# Tracing an antibody interface on a type VI secretion protein

The binder covers a patch on a type VI secretion protein made of two helical stretches and the loops that follow them. Arginine and lysine side chains sit among hydrophobic residues, with acidic groups near the end of the chain. The binder is an antibody Fv with heavy and light variable domains. All structures and outcomes here are computed predictions, plausible but untested by experiment.

Target sequence: MVDKDILKKRLEAANFISNNGRVLRTINVLRYKYSELKSVESVVAMDGVEKWEFLDCVNYLTEERYIRLRDIATKNEVLELSQDVNYRNLEAKLTSKGIKLLARGIIDDMVEV

Starting binder: VH: QVQLQQSGAELVKPGASVKLSCKASGYTFTKYFIYWVKQRPGQGLEWIGEINPSNLKTNFNEKFKSKATLTVDKSSSTAYMQLSSLTSEDSAVYYCTRMSGEGYWGQGTLVTVSA VL: DIQMTQSPASLSVSVGETVTITCRASENIYFYLAWYQQKQGKSPQLLVYAADILDDGVPSRFSGSGSGTQYSLKINSLQSEDFGSYYCQHNGQKTNTFGGGTKLEIK

Here is the predicted structure of the unmutated complex.
């Protein structure tokens, strides 16, 4: 028998893998341009991705260097999400590593491509 | 150097099964998908399916879903494709590949189905 | 199901010419397109992945381009070793389809 807490953790882990793919594919729609994070969020929200799930994915994809972030106004690179950074002021673009992941050139089992 | 070494040619009878192998070397086997591709003589390429060697998940062209079974042996870095209920339409060269951004292809295995 | 329509089916050209091979998808494939070269009697070889990224070791006279439903492979200043068959491939989530191929022959 599966404990309710264990089942919830399994569902959240499965969602994370799928949501990482959704976020990355959404950024790929404009391959050569930065996509505002609020716009990416709006698109994936249509698939039921909540704000906390979206931010968790952005953090993972940034730390793994699949995407790069920058401030919309200043164009300064942002290396991580932090308490001092309003993500609604950020935009994202695929890195070469992110493009390779989407083209199935590498496997990351935390990202469903 | 990256290499995908495929098993040798097969001559088989209709209705039989055959199991083809694809041994990988020169790279981390679990970091790349393995794809299988069919090519009949003088014809184009057909995708059969893929396997993720890390989590063993597969995805197939619907045309081949009942024809092909994909497996791996992580300890020997070898991918396998079994073809069942062979007919003359299955006579072809079969390739394994890492069809990734650094795609490498096996040399192909000729399967001939003859009565 | 995504269909890939590759054209032309064959092409006769001379060394030094520039050629363009096209692939049209039945729907937007979002840069999930690769190009392969196959010389007679050999395994296919990857040229371009993700629509426009050259694989390592591929000569710069090859280039890929496109977006949406329309993609192209261009070969500038054709060399004698470039003759053979060329295939596009859509390699997206859950779908994988080759184009019908283009045979590039010496005129």
């Amino acid at each position: 028998m599966v404990d309710k807490d264990i089942l919830k953790k399994r569902l959240e882990a499965a969602n994370f893998i799928s949501n990482n793919g959704r976020v990355l594919r959404t950024i790929n729609v404009l391959r050569y341009k930065y996509s505002e994070l609020k716009s990416v969020e709006s698109v994936v929200a249509m698939d039921g991705v909540e704000k906390w799930e979206f931010l968790d994915c952005v953090n993972y994809l940034t730390e793994e260097r699949y995407i790069r972030l920058r401030d919309i106004a200043t164009k300064n690179e942002v290396l991580e999400l932090s308490q001092d950074v309003n993500y609604r002021n950020l935009e994202a673009k695929l890195t070469s590593k992110g493009i390779k992941l989407l083209a199935r050139g590498i496997i990351d089992d935390m990202v469903e491509v | 150097q990256v290499q995908l070494q495929q098993s040798g040619a097969e001559l088989v009878k209709p209705g039989a099964s055959v199991k083809l192998s694809c041994k990988a070397s020169g790279y981390t086997f679990t970091k790349y998908f393995i794809y299988w591709v069919k090519q009949r003589p003088g014809q184009g390429l057909e995708w059969i399916g893929e396997i993720n060697p890390s989590n063993l998940k597969t995805n197939f062209n619907e045309k081949f879903k009942s024809k092909a079974t994909l497996t791996v042996d992580k300890s020997s870095s070898t991918a396998y494709m079994q073809l069942s209920s062979l007919t003359s339409e299955d006579s072809a060269v079969y390739y394994c590949t890492r069809m990734s951004g650094e795609g490498y292809w096996g040399q192909g295995t000729l399967v001939t189905v003859s009565a | 199901d995504i269909q890939m329509t590759q054209s032309p089916a064959s092409l006769s050209v001379s060394v030094g010419e520039t050629v363009t091979i096209t692939c049209r998808a039945s729907e937007n494939i979002y840069f999930y397109l690769a190009w392969y070269q196959q010389k007679q009697g050999k395994s296919p070889q990857l040229l371009v992945y993700a629509a426009d990224i050259l694989d390592d070791g591929v000569p710069s006279r090859f280039s890929g381009s496109g977006s949406g439903t329309q993609y192209s492979l261009k070969i500038n200043s054709l060399q004698s070793e470039d003759f053979g068959s060329y295939y596009c491939q859509h390699n997206g989530q859950k779908t994988n389809t080759f184009g019908g191929g283009t045979k590039l022959e010496i005129k």

Numbering runs sequentially along each chain rather than following an antibody convention. Binder residues are labelled heavy or light.

At the start, the heavy chain covers the target loop from R104 to D109. The light chain spans target R25 to Y32, the helix bearing I99 and L102, and the terminal V113. A script chooses the swaps and applies each set to the current lead, initially the starting design.

## Trial 1

The model says S to G at heavy position 100 leaves the interface about as strong as before. This CDR-H3 serine rests against target G105, whereas glycine makes no lasting contact. Light Q93 also trades its hydrogen bond with target R25 for a backbone hydrogen bond with R104. The serine seems dispensable, but the current lead stays unchanged.

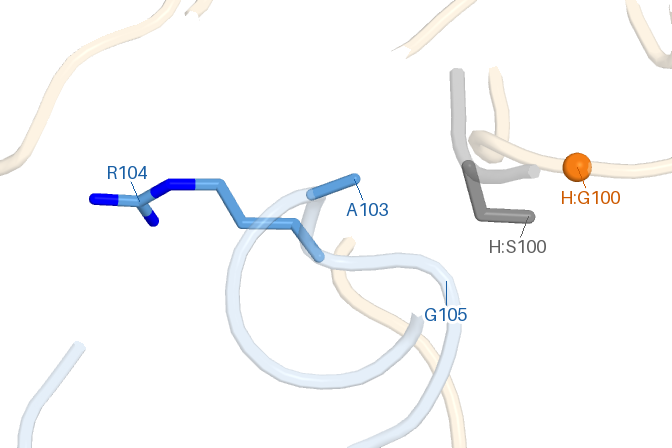
Heavy S to G at position 100 near target A103, R104 and G105, with the old side chain gray, the new one orange and the target blue. Here and below, any dashes link polar atoms that lie close in one sampled model; the text follows the consensus of the predictions, so the two can differ.

## Trial 2

A CDR-L1 swap, Y to M at light position 32, strengthens predicted binding. Tyrosine lies against target L102, while methionine reaches both L102 and A103. A flexible, nonpolar chain probably follows this hydrophobic helix end better than a rigid ring. The gain comes even though light Q93 loses its hydrogen bond to target R25. This design becomes the current lead.

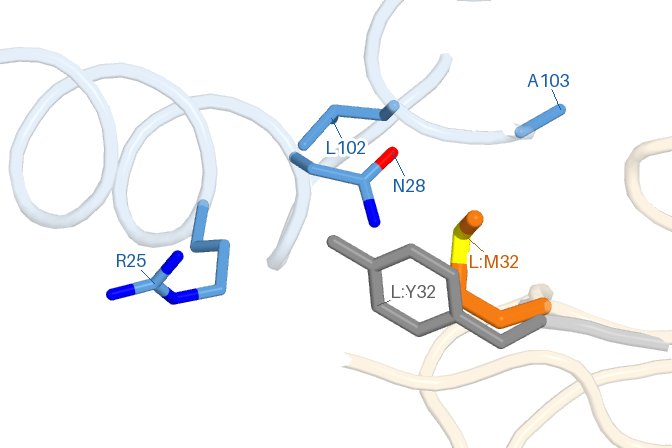
Light Y to M at position 32, with target R25, N28, L102 and A103.

## Trial 3

Note on S to G at heavy position 100, now alongside light M32: predicted binding stays put. In this background the serine hydrogen-bonds to the backbone of target A103, and glycine only grazes A103 and G105. That bond appears to add little, perhaps because water can satisfy the same groups. The current lead keeps its serine.

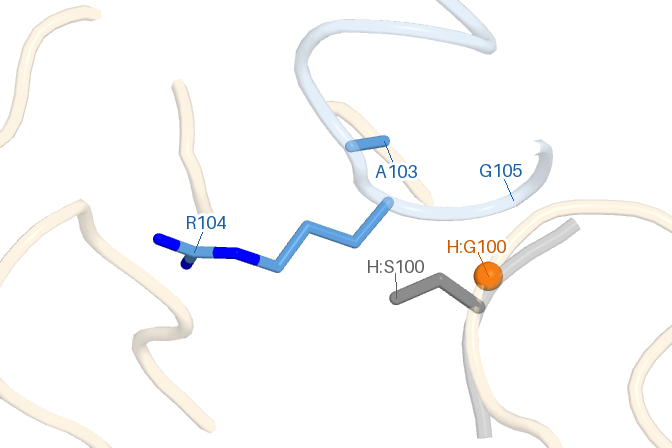
Heavy S to G at position 100, with target A103, R104 and G105.

## Trial 4

The binder carrying G to D at heavy position 101, F to H at light position 31 and G to P at light position 92 falls far below the current lead in predicted binding. Heavy D101 gains a salt bridge with target K100. However, light H31 keeps only the contact with target R31, where phenylalanine also met Y32, and light P92 loses the backbone hydrogen bond to target R104. Proline lacks an amide hydrogen and restricts the loop, which may contribute. No swap is isolated, and all are dropped.

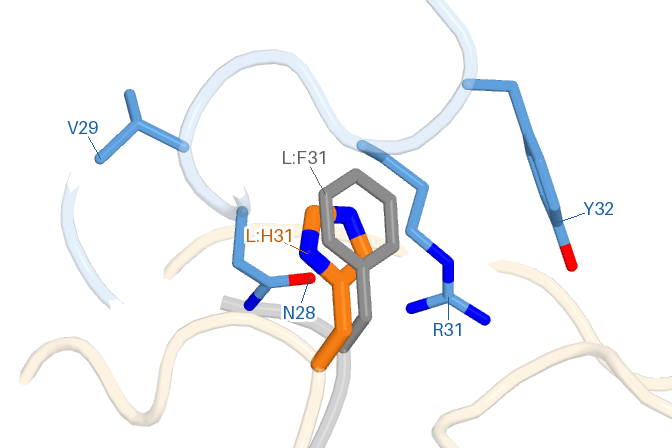
Light F to H at position 31, with target N28, V29, R31 and Y32.

## Trial 5

Introduced into the current lead, N to H at heavy position 55 produces no net change in predicted binding. The CDR-H2 asparagine touches and hydrogen-bonds to target D109, which histidine merely brushes. Heavy N52 and S54 also bond to that carboxylate, so N55 may be redundant. The swap is not kept.

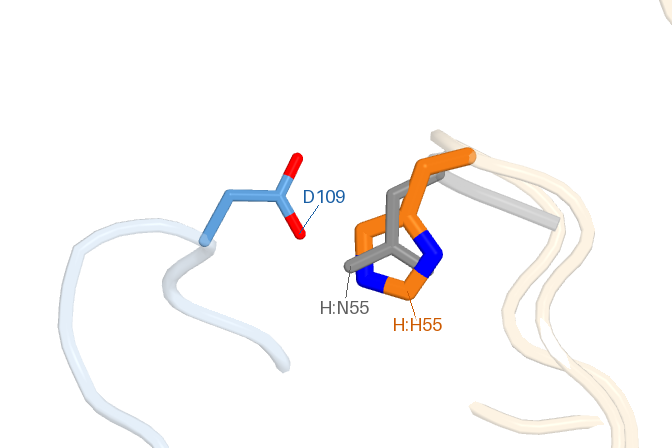
Heavy N to H at position 55, beside target D109.

## Trial 6

The model says K to L at heavy position 31, M to S at light position 32 and Q to D at light position 93 greatly weaken the interface. Beforehand, heavy K31 pairs its backbone with that of target I107, light M32 covers target L102 and A103, and light Q93 meets target R25, R104 and V113. Afterwards the binder cannot be placed reliably, so its new contacts are unknown. Serine offers little hydrophobic surface and aspartate brings negative charge near target E112, but these are only possible causes. The swaps are discarded.

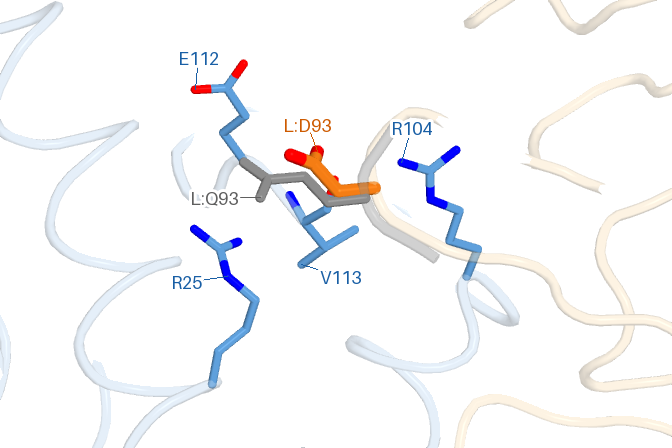
Light Q to D at position 93, with target R25, R104, E112 and V113.

## Trial 7

Swaps in both chains (S to G at heavy position 100, F to G at light position 31 and D to N at light position 52) weaken predicted binding. Heavy G100 again gives up the bond to target A103. Light G31 has no ring to lay against target R31 and Y32, although light N52 gains a hydrogen bond to that tyrosine. Target R104 exchanges its bond with light G92 for one with heavy Y35.

Since the heavy swap alone is neutral, the light pair is implicated, with the missing ring the likelier cause. The current lead stands.

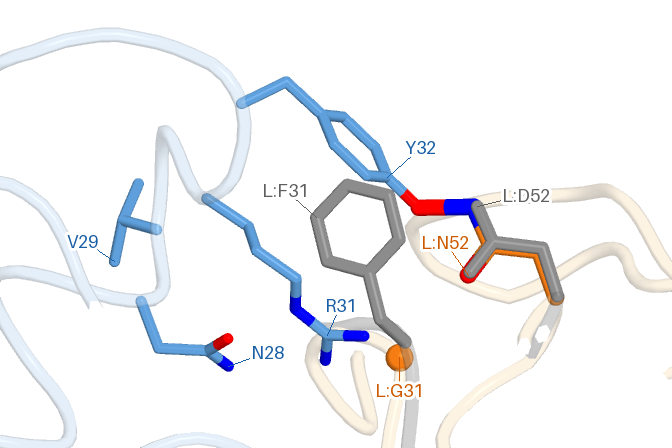
Light F to G at position 31 and D to N at position 52, with target N28, V29, R31 and Y32.

## Trial 8

Note on F to L at heavy position 33: predicted binding holds about level. In CDR-H1, leucine lies against target R104 and I107 just as phenylalanine does, suggesting that hydrophobic bulk matters more than aromaticity. Heavy Y35 gains a hydrogen bond to target R104, while light G92 loses its own and light F31 and M32 slip from target Y32 and A103, respectively. The current lead retains phenylalanine.

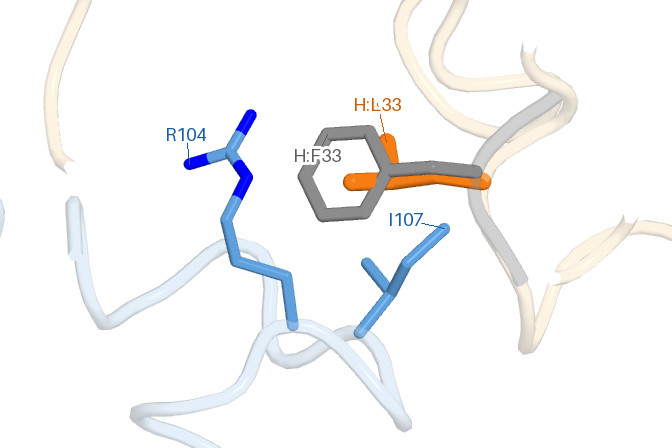
Heavy F to L at position 33, with target R104 and I107.

## Trial 9

With A to L at light position 50 and G to Y at light position 92, the binder is predicted to underperform the current lead by a wide margin. Light L50 keeps the backbone hydrogen bond to target R31 and adds packing against R31, I99 and L102. Light Y92 leans on target R25 but loses the bond to R104.

Other contacts form nearby, yet light F31, M32 and Q93 let go of target Y32, A103 and V113, respectively. The added bulk may displace the light chain more than it fills empty space. Neither swap is kept.

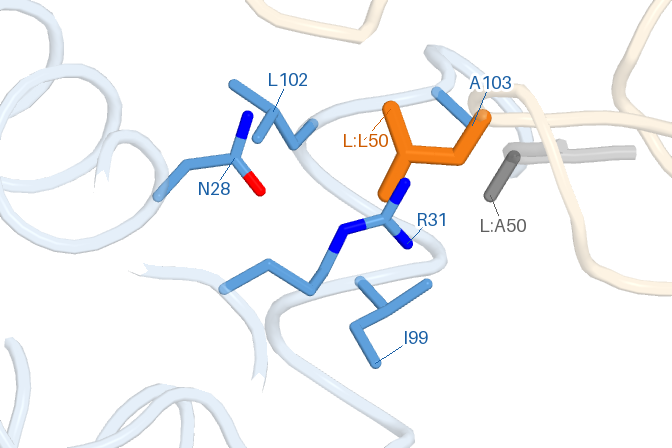
Light A to L at position 50, with target N28, R31, I99, L102 and A103.

## Trial 10

Introduced together, T to I at heavy position 30, S to R at heavy position 100 and Y to R at light position 30 produce a large predicted loss in binding. Heavy I30, like threonine, only skims target I107. Heavy R100 keeps the bond to target A103 and adds contact with G105. Light R30 preserves the backbone bond to target N28 but loses tyrosine's packing against V29, and light F31 leaves target Y32. Lost packing and extra positive charge facing a basic surface could both contribute. The current lead is unchanged.

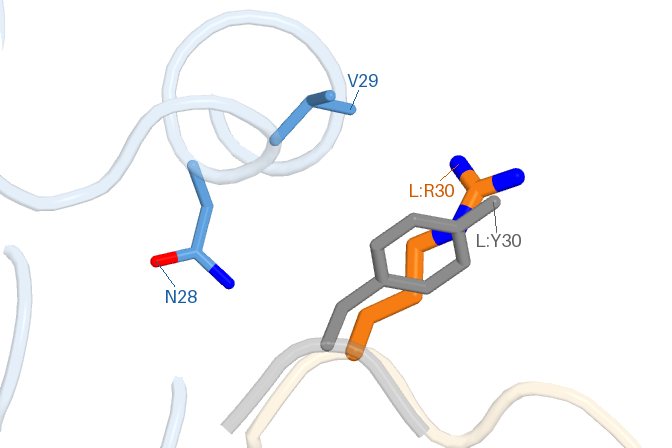
Light Y to R at position 30, with target N28 and V29.

## Trial 11

The model says Y to N at heavy position 35 and S to G at heavy position 100 strengthen the interface. Heavy Y35 only grazes target R104, and asparagine has no persistent contact. Heavy G100 trades the bond to target A103 for light touches on K100, A103, R104 and G105. Light N91 settles against target R104 as light G92 loses its bond there.

Glycine alone is neutral in trial 3, so N35 makes the difference, possibly in cooperation with it. Direct contacts do not explain the gain, though a smaller residue may leave more room around target R104. Both swaps enter the current lead.

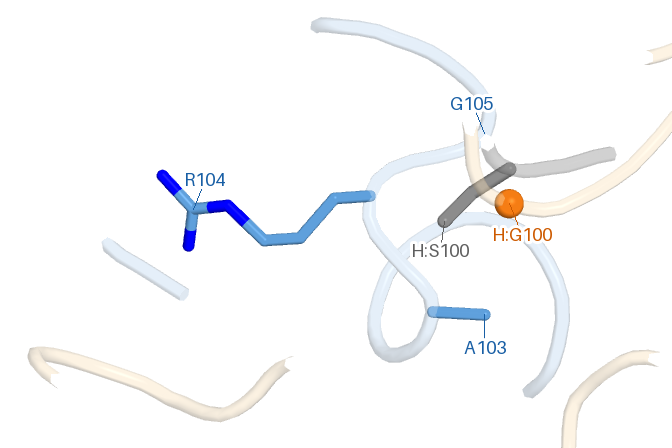
Heavy S to G at position 100, with target A103, R104 and G105.

## Trial 12

A pair of heavy-chain swaps, F to R at position 33 and G to R at position 100, weakens predicted binding. Heavy R33 still lies against target R104 and I107, and heavy R100 hydrogen-bonds to the backbone of target A103. Both, however, put positive charge close to target R104. Repulsion is a reasonable inference, and neither arginine is retained.

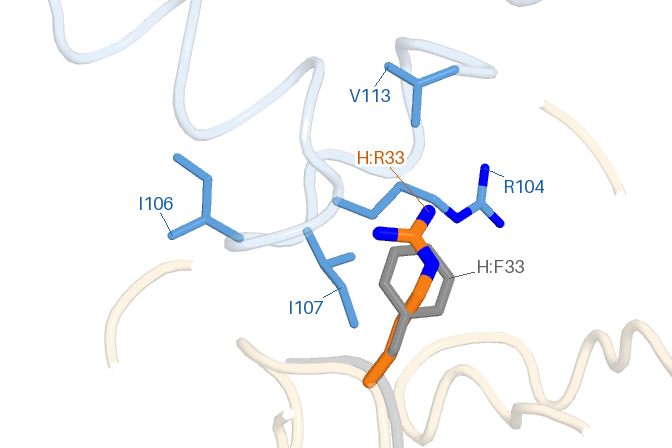
Heavy F to R at position 33, with target R104, I106, I107 and V113.

## Trial 13

Note on F to L at heavy position 33 with G to Y at light position 92: predicted binding goes down. Leucine preserves the contacts with target R104 and I107, while tyrosine loses glycine's faint touch on R104 and finds no stable partner. Light N91 gains backbone partners in target L102 and A103, and light K94 reaches target E112. Meanwhile, light M32 leaves target A103, and light Q93 leaves target R25 and V113.

Leucine is tolerated in an earlier background, so tyrosine rearranging CDR-L3 is the likelier cause. Both swaps are dropped.

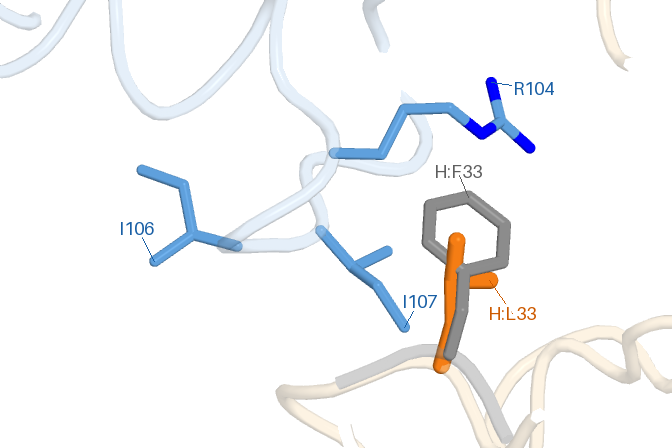
Heavy F to L at position 33, with target R104, I106 and I107.

## Trial 14

The binder carrying Y to H at heavy position 32, D to P at light position 52 and Q to H at light position 93 outperforms the current lead in predicted binding. Heavy H32 replaces packing against target G105 and I106 with a hydrogen bond to the G105 backbone. Light P52 stays against target Y32 without aspartate's hydrogen bond. Light H93 keeps glutamine's contacts with target R25 and V113, reaches E112, and adds hydrogen bonds to R25 and the V113 backbone.

Heavy E102 also comes against target K100, while light N91 eases off target R104. Histidine can both donate and accept hydrogen bonds, which may suit these polar sites, but no swap can be credited alone. All pass into the current lead.

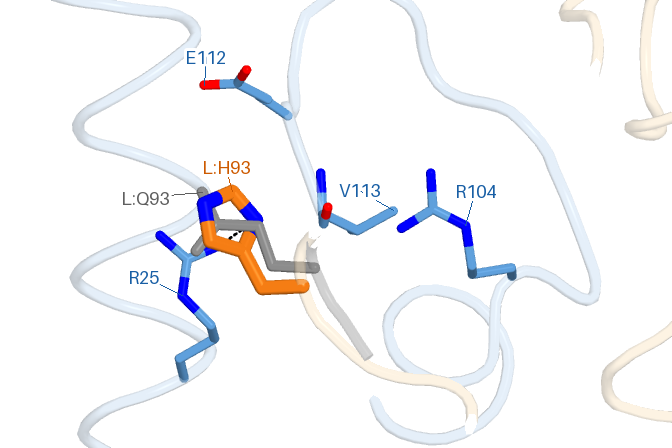
Light Q to H at position 93, with target R25, R104, E112 and V113.

## Trial 15

Introduced into the current lead, T to P at heavy position 30 and G to M at light position 92 produce a loss in predicted binding. Proline, like threonine, hardly reaches target I107, and methionine loses glycine's slight contact with target R104. Light K94 gains a salt bridge with target E112, and light N91 bonds to the backbone of target A103. However, heavy G100 loses its backbone bond with target G105, heavy E102 leaves target K100, and light I53 leaves target I99. The harm seems indirect, perhaps through altered loop shapes. Neither swap is kept.

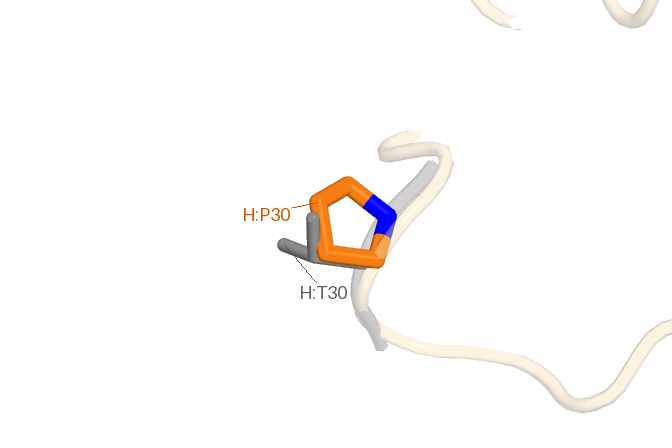
Heavy T to P at position 30, with no target residue near enough to be drawn.

## Trial 16

The model says N to Y at light position 91 weakens the interface. This CDR-L3 asparagine sits loosely beside target A103 and R104, whereas tyrosine presses against A103. Heavy F33 gains contact with target V113, but heavy N55, G100 and E102 lose interactions with target D109, G105 and K100, respectively. The ring may nudge the target out of its seat on the heavy chain. The current lead keeps asparagine.

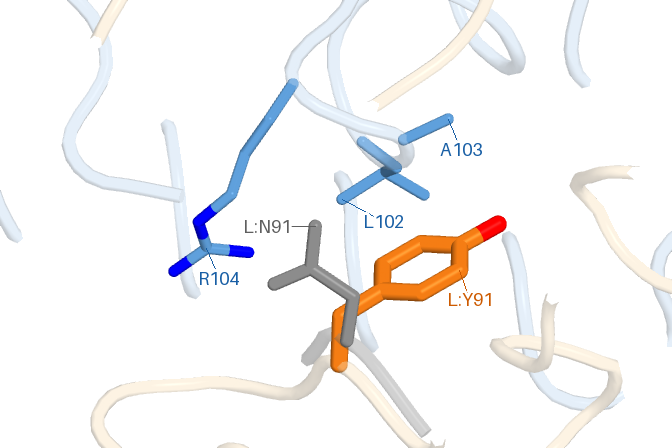
Light N to Y at position 91, with target L102, A103 and R104.

## The resulting design

The best design comes from trial 14, with a confidently modelled interface and far better predicted binding than the start. It carries heavy H32, N35 and G100, and light M32, P52 and H93.

Final binder: VH: QVQLQQSGAELVKPGASVKLSCKASGYTFTKHFINWVKQRPGQGLEWIGEINPSNLKTNFNEKFKSKATLTVDKSSSTAYMQLSSLTSEDSAVYYCTRMGGEGYWGQGTLVTVSA VL: DIQMTQSPASLSVSVGETVTITCRASENIYFMLAWYQQKQGKSPQLLVYAAPILDDGVPSRFSGSGSGTQYSLKINSLQSEDFGSYYCQHNGHKTNTFGGGTKLEIK

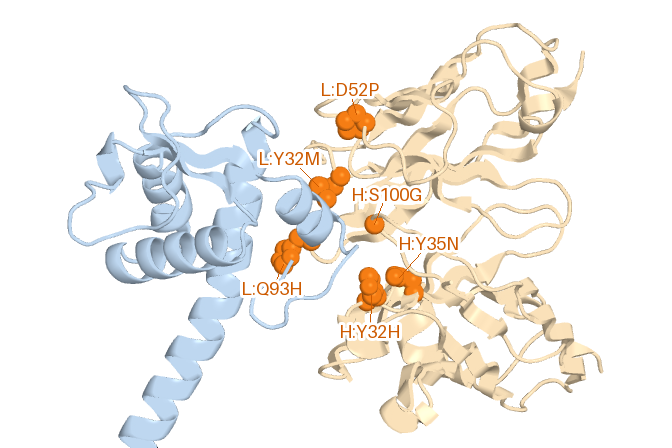
The whole final complex, with the target pale blue, the binder pale orange and side chains that differ from the start as orange spheres.

## What the predictions favor

Around the target loop from R104 to D109, the predictions favor hydrophobic bulk at heavy 33, either F or L, and an acidic partner for R104 at heavy E50. Heavy K31, H32 and G100 bond to the loop's backbone, while heavy N52 and S54 supply hydrogen bonds to target D109. Heavy N55 appears less critical. Asparagine at heavy 35 is favored over tyrosine when paired with G100.

Along the target helix from I99 to A103, the favored design uses flexible, nonpolar light M32, supported by light Y49 and I53, with heavy E102 pairing with target K100. Light Y30, F31 and P52 cover target V29, R31 and Y32, respectively. Light H93 bridges target R25 and the chain end with a side chain that both packs and hydrogen-bonds.

The predictions argue against positive charge near target R104, removing the rings at light 30 and 31, and adding bulk at light 50 or 91. Every design that replaces light G92 also fares worse. Apart from light 91, these warnings come from combined swaps, so individual blame is uncertain. Throughout, a new contact is worth judging against what the neighboring loops give up to make it.